The antitoxin VapB2 of Mycobacterium tuberculosis posed a problem of mixed chemistry. Along its helices and loops, nonpolar side chains lay among arginines and acidic residues, and a binder had to cover the greasy surface without stranding charged groups away from water.

The target sequence was: MSDVLIRDIPDDVLASLDAIAARLGLSRTEYIRRRLAQDAQTARVTVTAADLRRLRGAVAGLGDPELMRQAWR

The starting design, an 84-residue minibinder, was: SNEMLKFKVLLRQNIPEVIAVFLEQLEEATGGEELSEKAKRKAFRKFIKMAFKNFVKEAGEPEPPEEDAEVVVEEAEILWDLAQ

In silico complex, binder last:
Amino acid sequence: MSDVLIRDIPDDVLASLDAIAARLGLSRTEYIRRRLAQDAQTARVTVTAADLRRLRGAVAGLGDPELMRQAWR
Amino acid sequence: SNEMLKFKVLLRQNIPEVIAVFLEQLEEATGGEELSEKAKRKAFRKFIKMAFKNFVKEAGEPEPPEEDAEVVVEEAEILWDLAQ
Repeated sequence: MSDVLIRDIPDDVLASLDAIAARLGLSRTEYIRRRLAQDAQTARVTVTAADLRRLRGAVAGLGDPELMRQAWR
Repeated sequence: SNEMLKFKVLLRQNIPEVIAVFLEQLEEATGGEELSEKAKRKAFRKFIKMAFKNFVKEAGEPEPPEEDAEVVVEEAEILWDLAQ
């Protein structure tokens, strides 16, 4: 377990992180720790053109107007 | 899971396109009705959750656990907030 000191973070960035942490019921520190762990995991992942096509198909497949109306009720 | 991590990376790299698709589908579904920001965000969260499930399903994988879906939604909400 290690501690890190990060200086000179823009105030608007911290404010945005605090707002998200509050919405999730997390402290700033807990949220930042979670984000660092996730970023480290994603750094090892390679995505391909085929993966991008899958994303596009996945979001396009939601074009059913009835599904969208149900999603925002 | 590896599918969750792939989806998160793809969102990060393509968030403008994903938001544009969402807004286009939302406009069609609402007939152009203006929604509150809270309602729009709620719709966006559901849109992302459903897209993630479709993404996993197309890979032939079982439905992802809710914890994975929440991670994906949190990432998308961050990217949405940064676009405001």

All structures and all changes in binding were predicted by computation, and none was confirmed by measurement. Each candidate was made from the best design so far, called the reference, and compared with it. Residues belong to the binder unless identified as the target's.

## Candidate 1: L5N/E58A

L5, in the first helix, lay against target Q41 and V45, while E58, in the second, lay against target R54. All told, the L5N/E58A variant was predicted to bind about as strongly as the reference and was set aside. N5 met target T42 and V45, and A58 still reached target R54, which suggested that neither contact required the original side chain.

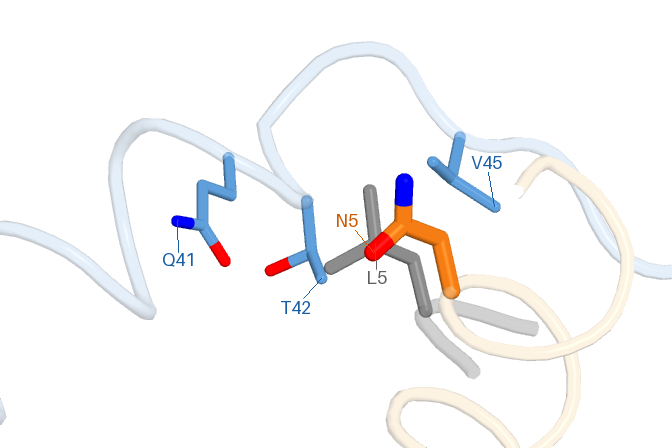
L5N is shown with the old side chain in gray, the new one in orange, and target Q41, T42 and V45 in blue. Only one of the repeated predictions is pictured each time, with dashes for its possible hydrogen bonds; the text follows the consensus of the predictions, so the two can differ.

## Candidate 2: K42V/M50I

In the second helix, K42 hydrogen-bonded to the backbone of target R73, and M50 touched target L62. In the model, K42V/M50I appeared to leave the binder no better or worse at binding, so the reference stood. V42 lost steady contact, while I50 preserved the nonpolar contact with target L62. The lysine's bond to the end of the target chain may have been worth little.

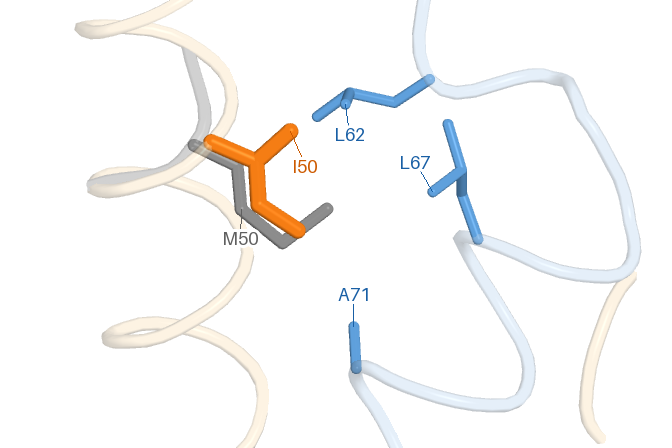
M50I is shown with target L62, L67 and A71.

## Candidate 3: L5T/L10Y

L5 touched target Q41 and V45, and L10, farther along the first helix, sat among target V47, D51, L52 and L55. L5T/L10Y made predicted binding far weaker and was rejected. The binder could not be placed reliably, so its new contacts were unknown. A bulky, hydroxyl-bearing tyrosine plausibly fitted badly in the leucine's largely nonpolar niche, although L5T could have contributed.

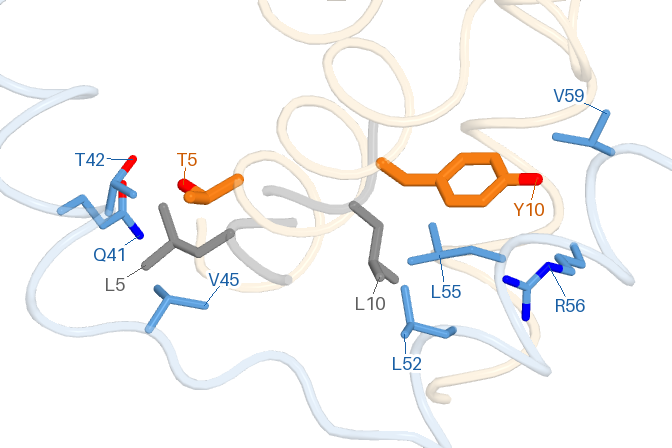
L10Y and L5T are shown with target residues including Q41, V45, L52 and L55.

## Candidate 4: L5N/F47W

L5, beside target Q41 and V45, was replaced together with F47, a second-helix residue resting on target V59 and L62. In the calculation, L5N/F47W rendered the binder slightly stickier toward the target, and it became the reference. N5 met target T42 and V45, while W47 kept the phenylalanine's partners and added target M68. The broader ring was the likelier source of the gain, since L5N had appeared in a neutral pair, but F47W was not tried alone.

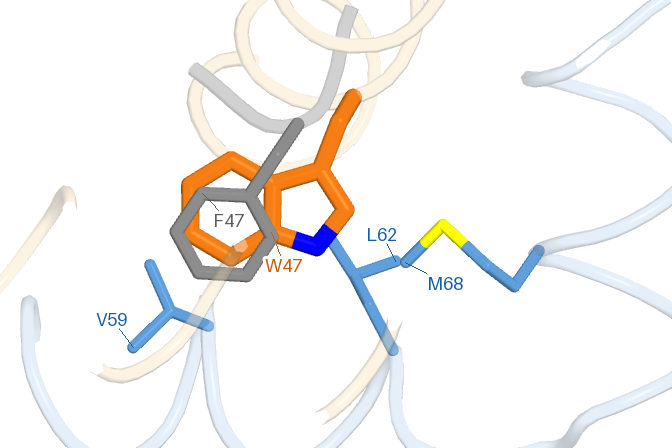
F47W is shown with target V59, L62 and M68.

## Candidate 5: F55K/A59Q/E75S

F55, in the second helix, lay against target R54 and L55 and made a backbone hydrogen bond to that arginine. A59 grazed the same arginine, and E75, in the third helix, grazed target Q38. Overall, the F55K/A59Q/E75S variant was predicted to bind far more weakly and was discarded. No trustworthy arrangement of the complex emerged. Trading an aromatic ring for a positive charge beside an arginine was a plausible cause, though the three replacements were not separated.

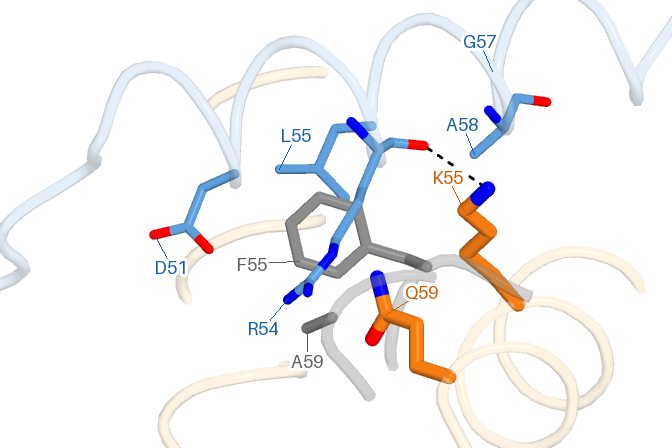
F55K and A59Q are shown with target D51, R54, L55, G57 and A58.

## Candidate 6: R12S/Q25W

In the first helix, R12 hydrogen-bonded to target T42, while Q25 bonded to the backbone of target V59 and touched target G63 and M68. As modelled, R12S/Q25W left the binder worse at binding and was not kept. S12 had no lasting contact. W25 bonded instead to the backbone of target L62 and met target M68 and W72, while A29 and L35 lost their respective contacts with those two residues. The large ring may have displaced its own neighbors.

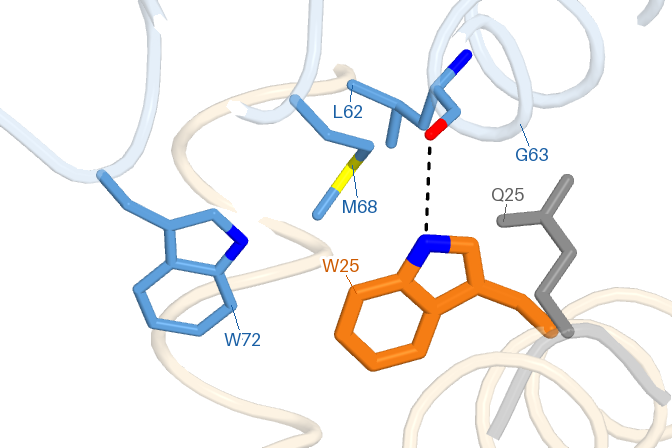
Q25W is shown with target L62, G63, M68 and W72, with the old binder overlaid on the new pose.

## Candidate 7: N2L/L82A

N2 and L82, near opposite ends of the binder, had no persistent target partners. N2L/L82A made essentially no difference to predicted binding, and the reference was retained. L2 only brushed target V45, and A82 remained out of contact, so both positions seemed peripheral in this design.

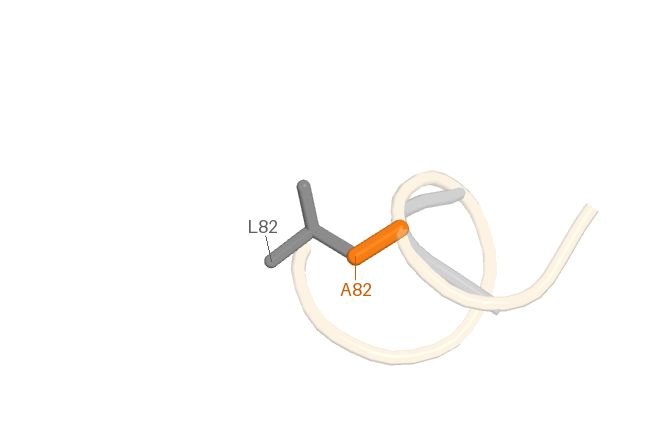
L82A is shown with the old binder overlaid on the new pose and no target residue near enough to draw.

## Candidate 8: K8I/E58A

K8, in the first helix, grazed target Q41, and E58 lay against target R54 and A58. In the prediction, K8I/E58A rendered the binder no more or less sticky, and the pair was dropped. I8 brushed target T42, and the new alanine kept contact with target R54. The isoleucine probably buried too little surface to matter here.

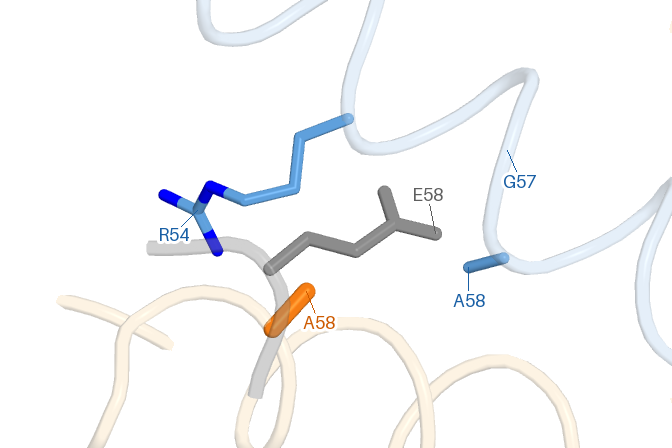
E58A is shown with target R54, G57 and A58.

## Candidate 9: Q13W/E17D

In the first helix, Q13 skimmed target V47, and E17 formed a salt bridge with target R56. On balance, the Q13W/E17D variant was predicted to bind more weakly and was rejected. W13 found no steady partner, and D17 kept the salt bridge, so these contacts did not readily explain the loss.

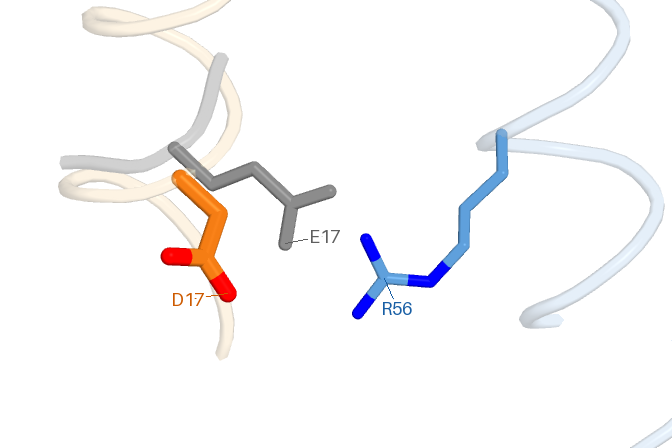
E17D is shown with target R56.

## Candidate 10: Q25V/A59W/E75Q

Q25 bonded to the backbone of target V59, while A59 and E75 lightly touched target R54 and Q38, respectively. In this model, Q25V/A59W/E75Q appeared to leave the binder worse at binding, and the reference stood. V25 still touched target G63 and M68, but its side chain could not make the hydrogen bond. W59 had no stable contact, and Q75 bonded to target Q38. Both replacements of Q25 had removed the same backbone bond, which suggested that it mattered, although neither came alone.

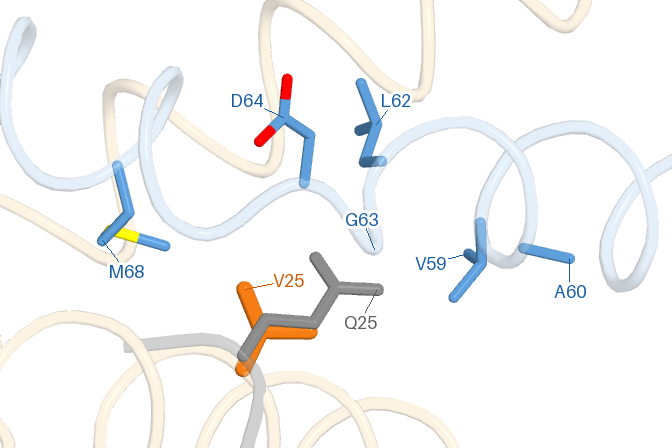
Q25V is shown with target residues including V59, G63 and M68.

## Candidate 11: K6N/E58W

K6, in the first helix, touched target V47 and formed a salt bridge with target D51, close to the like charge of target R54. E58 rested on target R54 and A58. K6N/E58W made computed binding slightly weaker and was not adopted. N6 retained only target V47, while W58 added target G57. Losing the salt bridge may have outweighed both the added contact and the relief from repulsion.

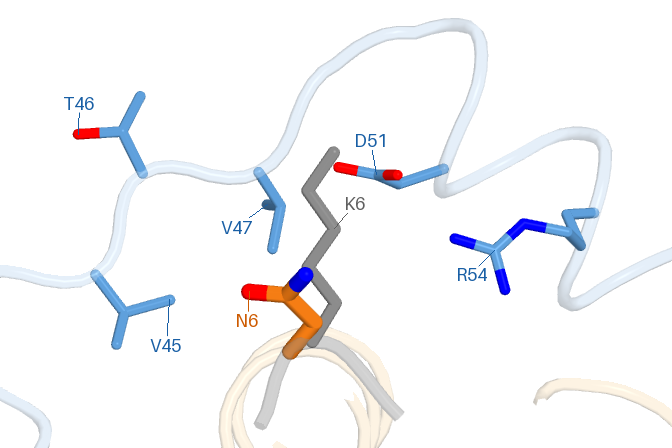
K6N is shown with target V45, T46, V47, D51 and R54.

## Candidate 12: K46V/L82D

K46, in the second helix, touched target A71 and bonded to the backbone of target R73, whereas L82 had no regular partner. As calculated, K46V/L82D rendered the binder about as sticky as before and was set aside. V46 kept target A71 without the hydrogen bond, and D82 stayed clear. Once again, a bond to the target's last residue seemed dispensable.

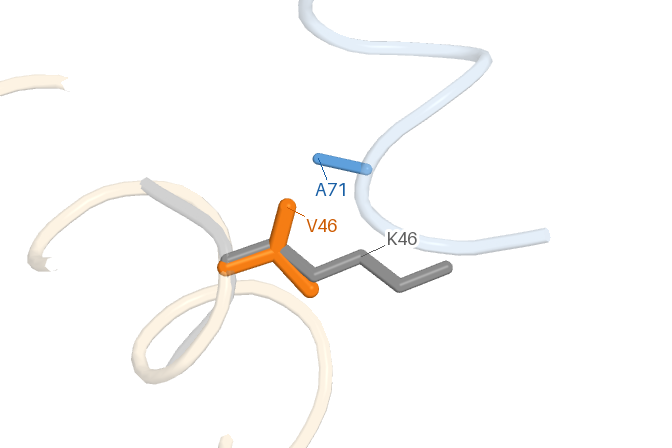
K46V is shown with target A71, with the old binder overlaid on the new pose.

## Candidate 13: Q13V/A29Y

Q13 skimmed target V47. A29, late in the first helix, touched target P65 and M68 and bonded through its backbone to target R69. All told, the Q13V/A29Y variant was predicted to bind no differently and was not retained. V13 lost contact, and Y29 lay against target M68, R69 and W72. Contacts lost at V9 and R12 may have offset any benefit from the ring.

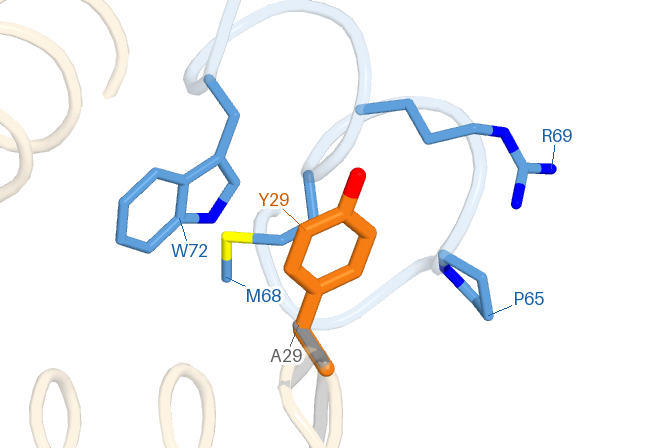
A29Y is shown with target P65, M68, R69 and W72, with the old binder overlaid on the new pose.

## Candidate 14: V9H/R12S

V9, in the first helix, nestled against target T42, V45 and V47, and R12 bonded to target T42. In the model, V9H/R12S left the binder no better or worse at binding, so the reference remained. H9 touched target T42 and V47 and bonded to the backbone of target V45, while S12 had no steady partner. Either the arginine's bond was worth little or the histidine compensated for it.

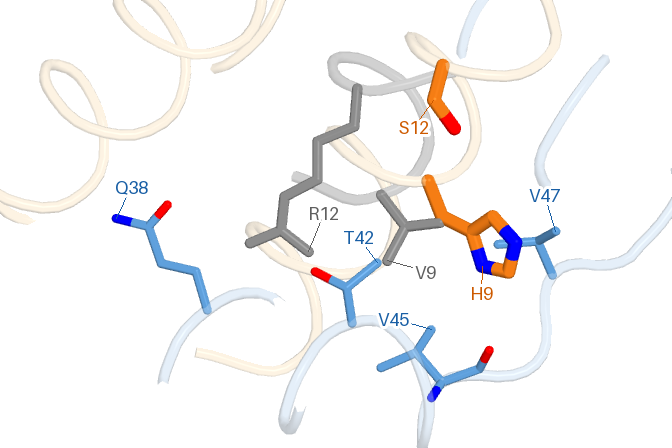
V9H and R12S are shown with target Q38, T42, V45 and V47.

## Candidate 15: N14I/E74W/I78L

N14, in the first helix, grazed target L52. In the third, E74 formed a salt bridge with target R34, and I78 lacked consistent contact. N14I/E74W/I78L made no appreciable difference to predicted binding and was dropped. I14 met target L52 and L55, W74 met target L24 and R34, and L78 met target R35. The extra nonpolar contact perhaps only repaid the lost salt bridge.

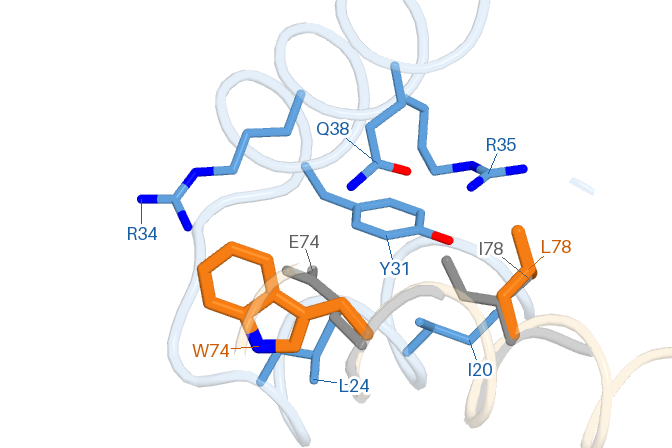
I78L and E74W are shown with target residues including L24, R34 and R35, with the old binder overlaid on the new pose.

## Candidate 16: V9F/A29Y/K46F

V9 touched target T42, V45 and V47; A29 contacted target P65, M68 and R69; and K46 contacted target A71 and R73. In the calculation, V9F/A29Y/K46F rendered the binder less sticky and was rejected. F9 kept only target V47, which K6 no longer reached. Y29 retained the alanine's partners, and F46 met target L67, Q70 and A71. Phenylalanine may have fitted position 9 less well than valine or the hydrogen-bonding histidine, but the loss could not be assigned to one ring.

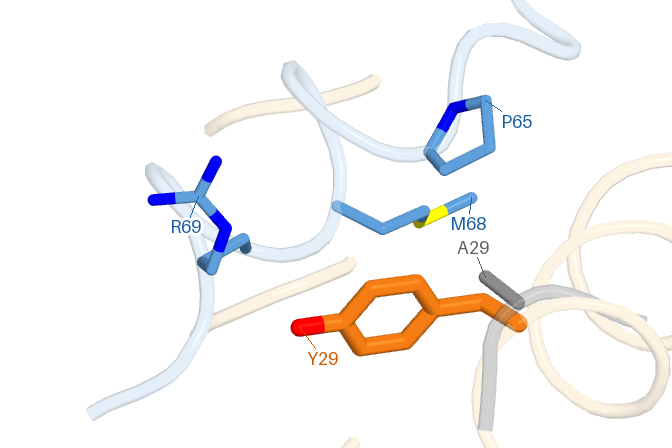
A29Y is shown with target P65, M68 and R69, with the old binder overlaid on the new pose.

## Candidate 17: K8I/R45K/P65S

K8 grazed target Q41, while R45 in the second helix and P65 in a loop had no lasting target contacts. Overall, the K8I/R45K/P65S variant was predicted to bind slightly more strongly and became the reference. I8 brushed target Q38 and T42, K45 and S65 stayed clear, and N5 gained contact with target Q41. These small shifts gave no clear explanation for the gain.

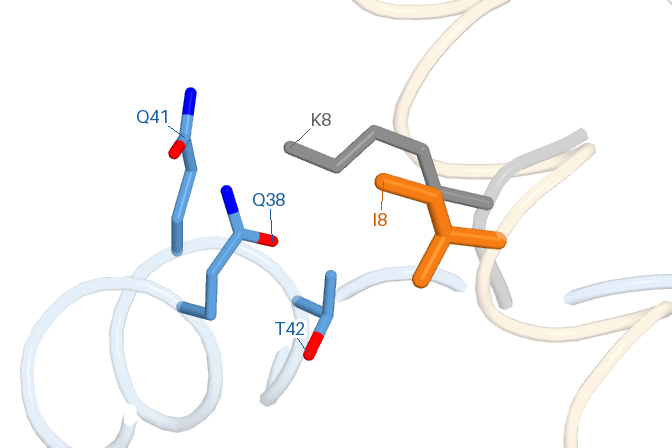
K8I is shown with target Q38, Q41 and T42.

## Candidate 18: A39Y/N54F

In the second helix, A39 had no steady partner, and N54 touched target A58 and bonded to its backbone. As modelled, A39Y/N54F appeared to leave binding much the same and was not carried forward. Y39 just reached target W72, and F54 lay against target A58 and L62. Nonpolar contact may have made up for the lost hydrogen bond.

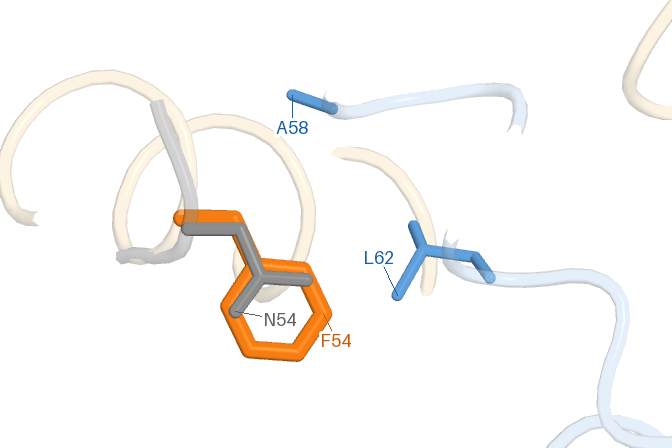
N54F is shown with target A58 and L62.

## Candidate 19: E58A/L82A

E58 rested against target R54, and L82 now grazed target I20. E58A/L82A made predicted binding stronger, and this candidate became the reference. A82 had no lasting contact, A58 stayed against target R54, A59 settled against the same arginine, and E74 gained close contact with target R34. Smaller side chains may have allowed closer seating. Both replacements had appeared in neutral candidates, however, so the benefit seemed to depend on their pairing or on the surrounding sequence.

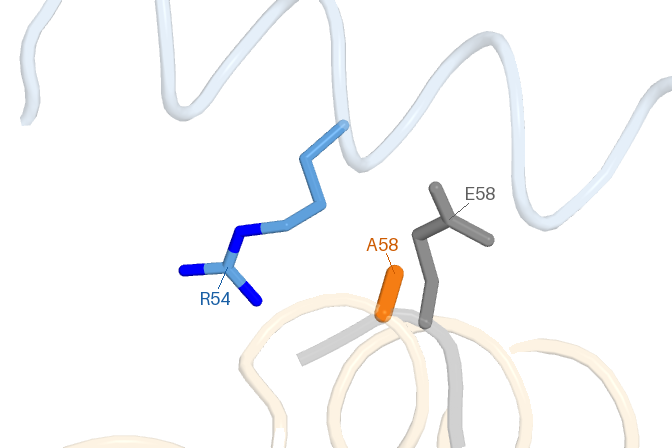
E58A is shown with target R54.

## The final design and the target's preferences

Candidate 19 was the best design overall, carrying L5N/K8I/R45K/F47W/E58A/P65S/L82A. It was predicted to bind far better than the starting design, with moderate confidence in the modelled interface.

Its sequence was: SNEMNKFIVLLRQNIPEVIAVFLEQLEEATGGEELSEKAKRKAFKKWIKMAFKNFVKAAGEPEPSEEDAEVVVEEAEILWDAAQ

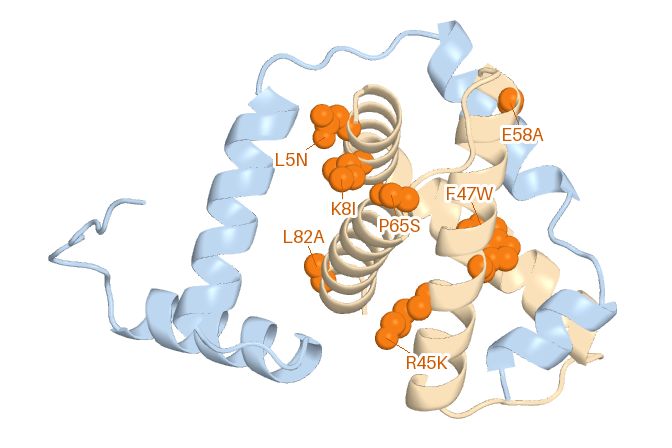
The final complex is shown with the target in pale blue, the binder in pale orange, and side chains that differ from the start as orange spheres.

The predictions favored a nonpolar core with leucine at position 10 against target V47, L52 and L55, phenylalanine at 55 against target R54 and L55, and tryptophan at 47 across target V59, L62 and M68. Around it, they favored keeping glutamine at 25 for the backbone of target V59 and, more tentatively, lysine at 6 for target D51 and glutamate at 17 for target R56. Valine or histidine suited position 9, and alanines at 58 and 59 fitted beside target R54 in the final setting. Because replacements always came in groups, each of these preferences was an inference.

The same predictions argued against tyrosine at 10, a positive charge at 55, tryptophan or valine at 25, and the combination of aromatic rings at 9, 29 and 46. They generally gave no reward for bulk at the edge of the interface, and instead favored side chains sized to the target's nonpolar patches, with the neighboring polar partners preserved.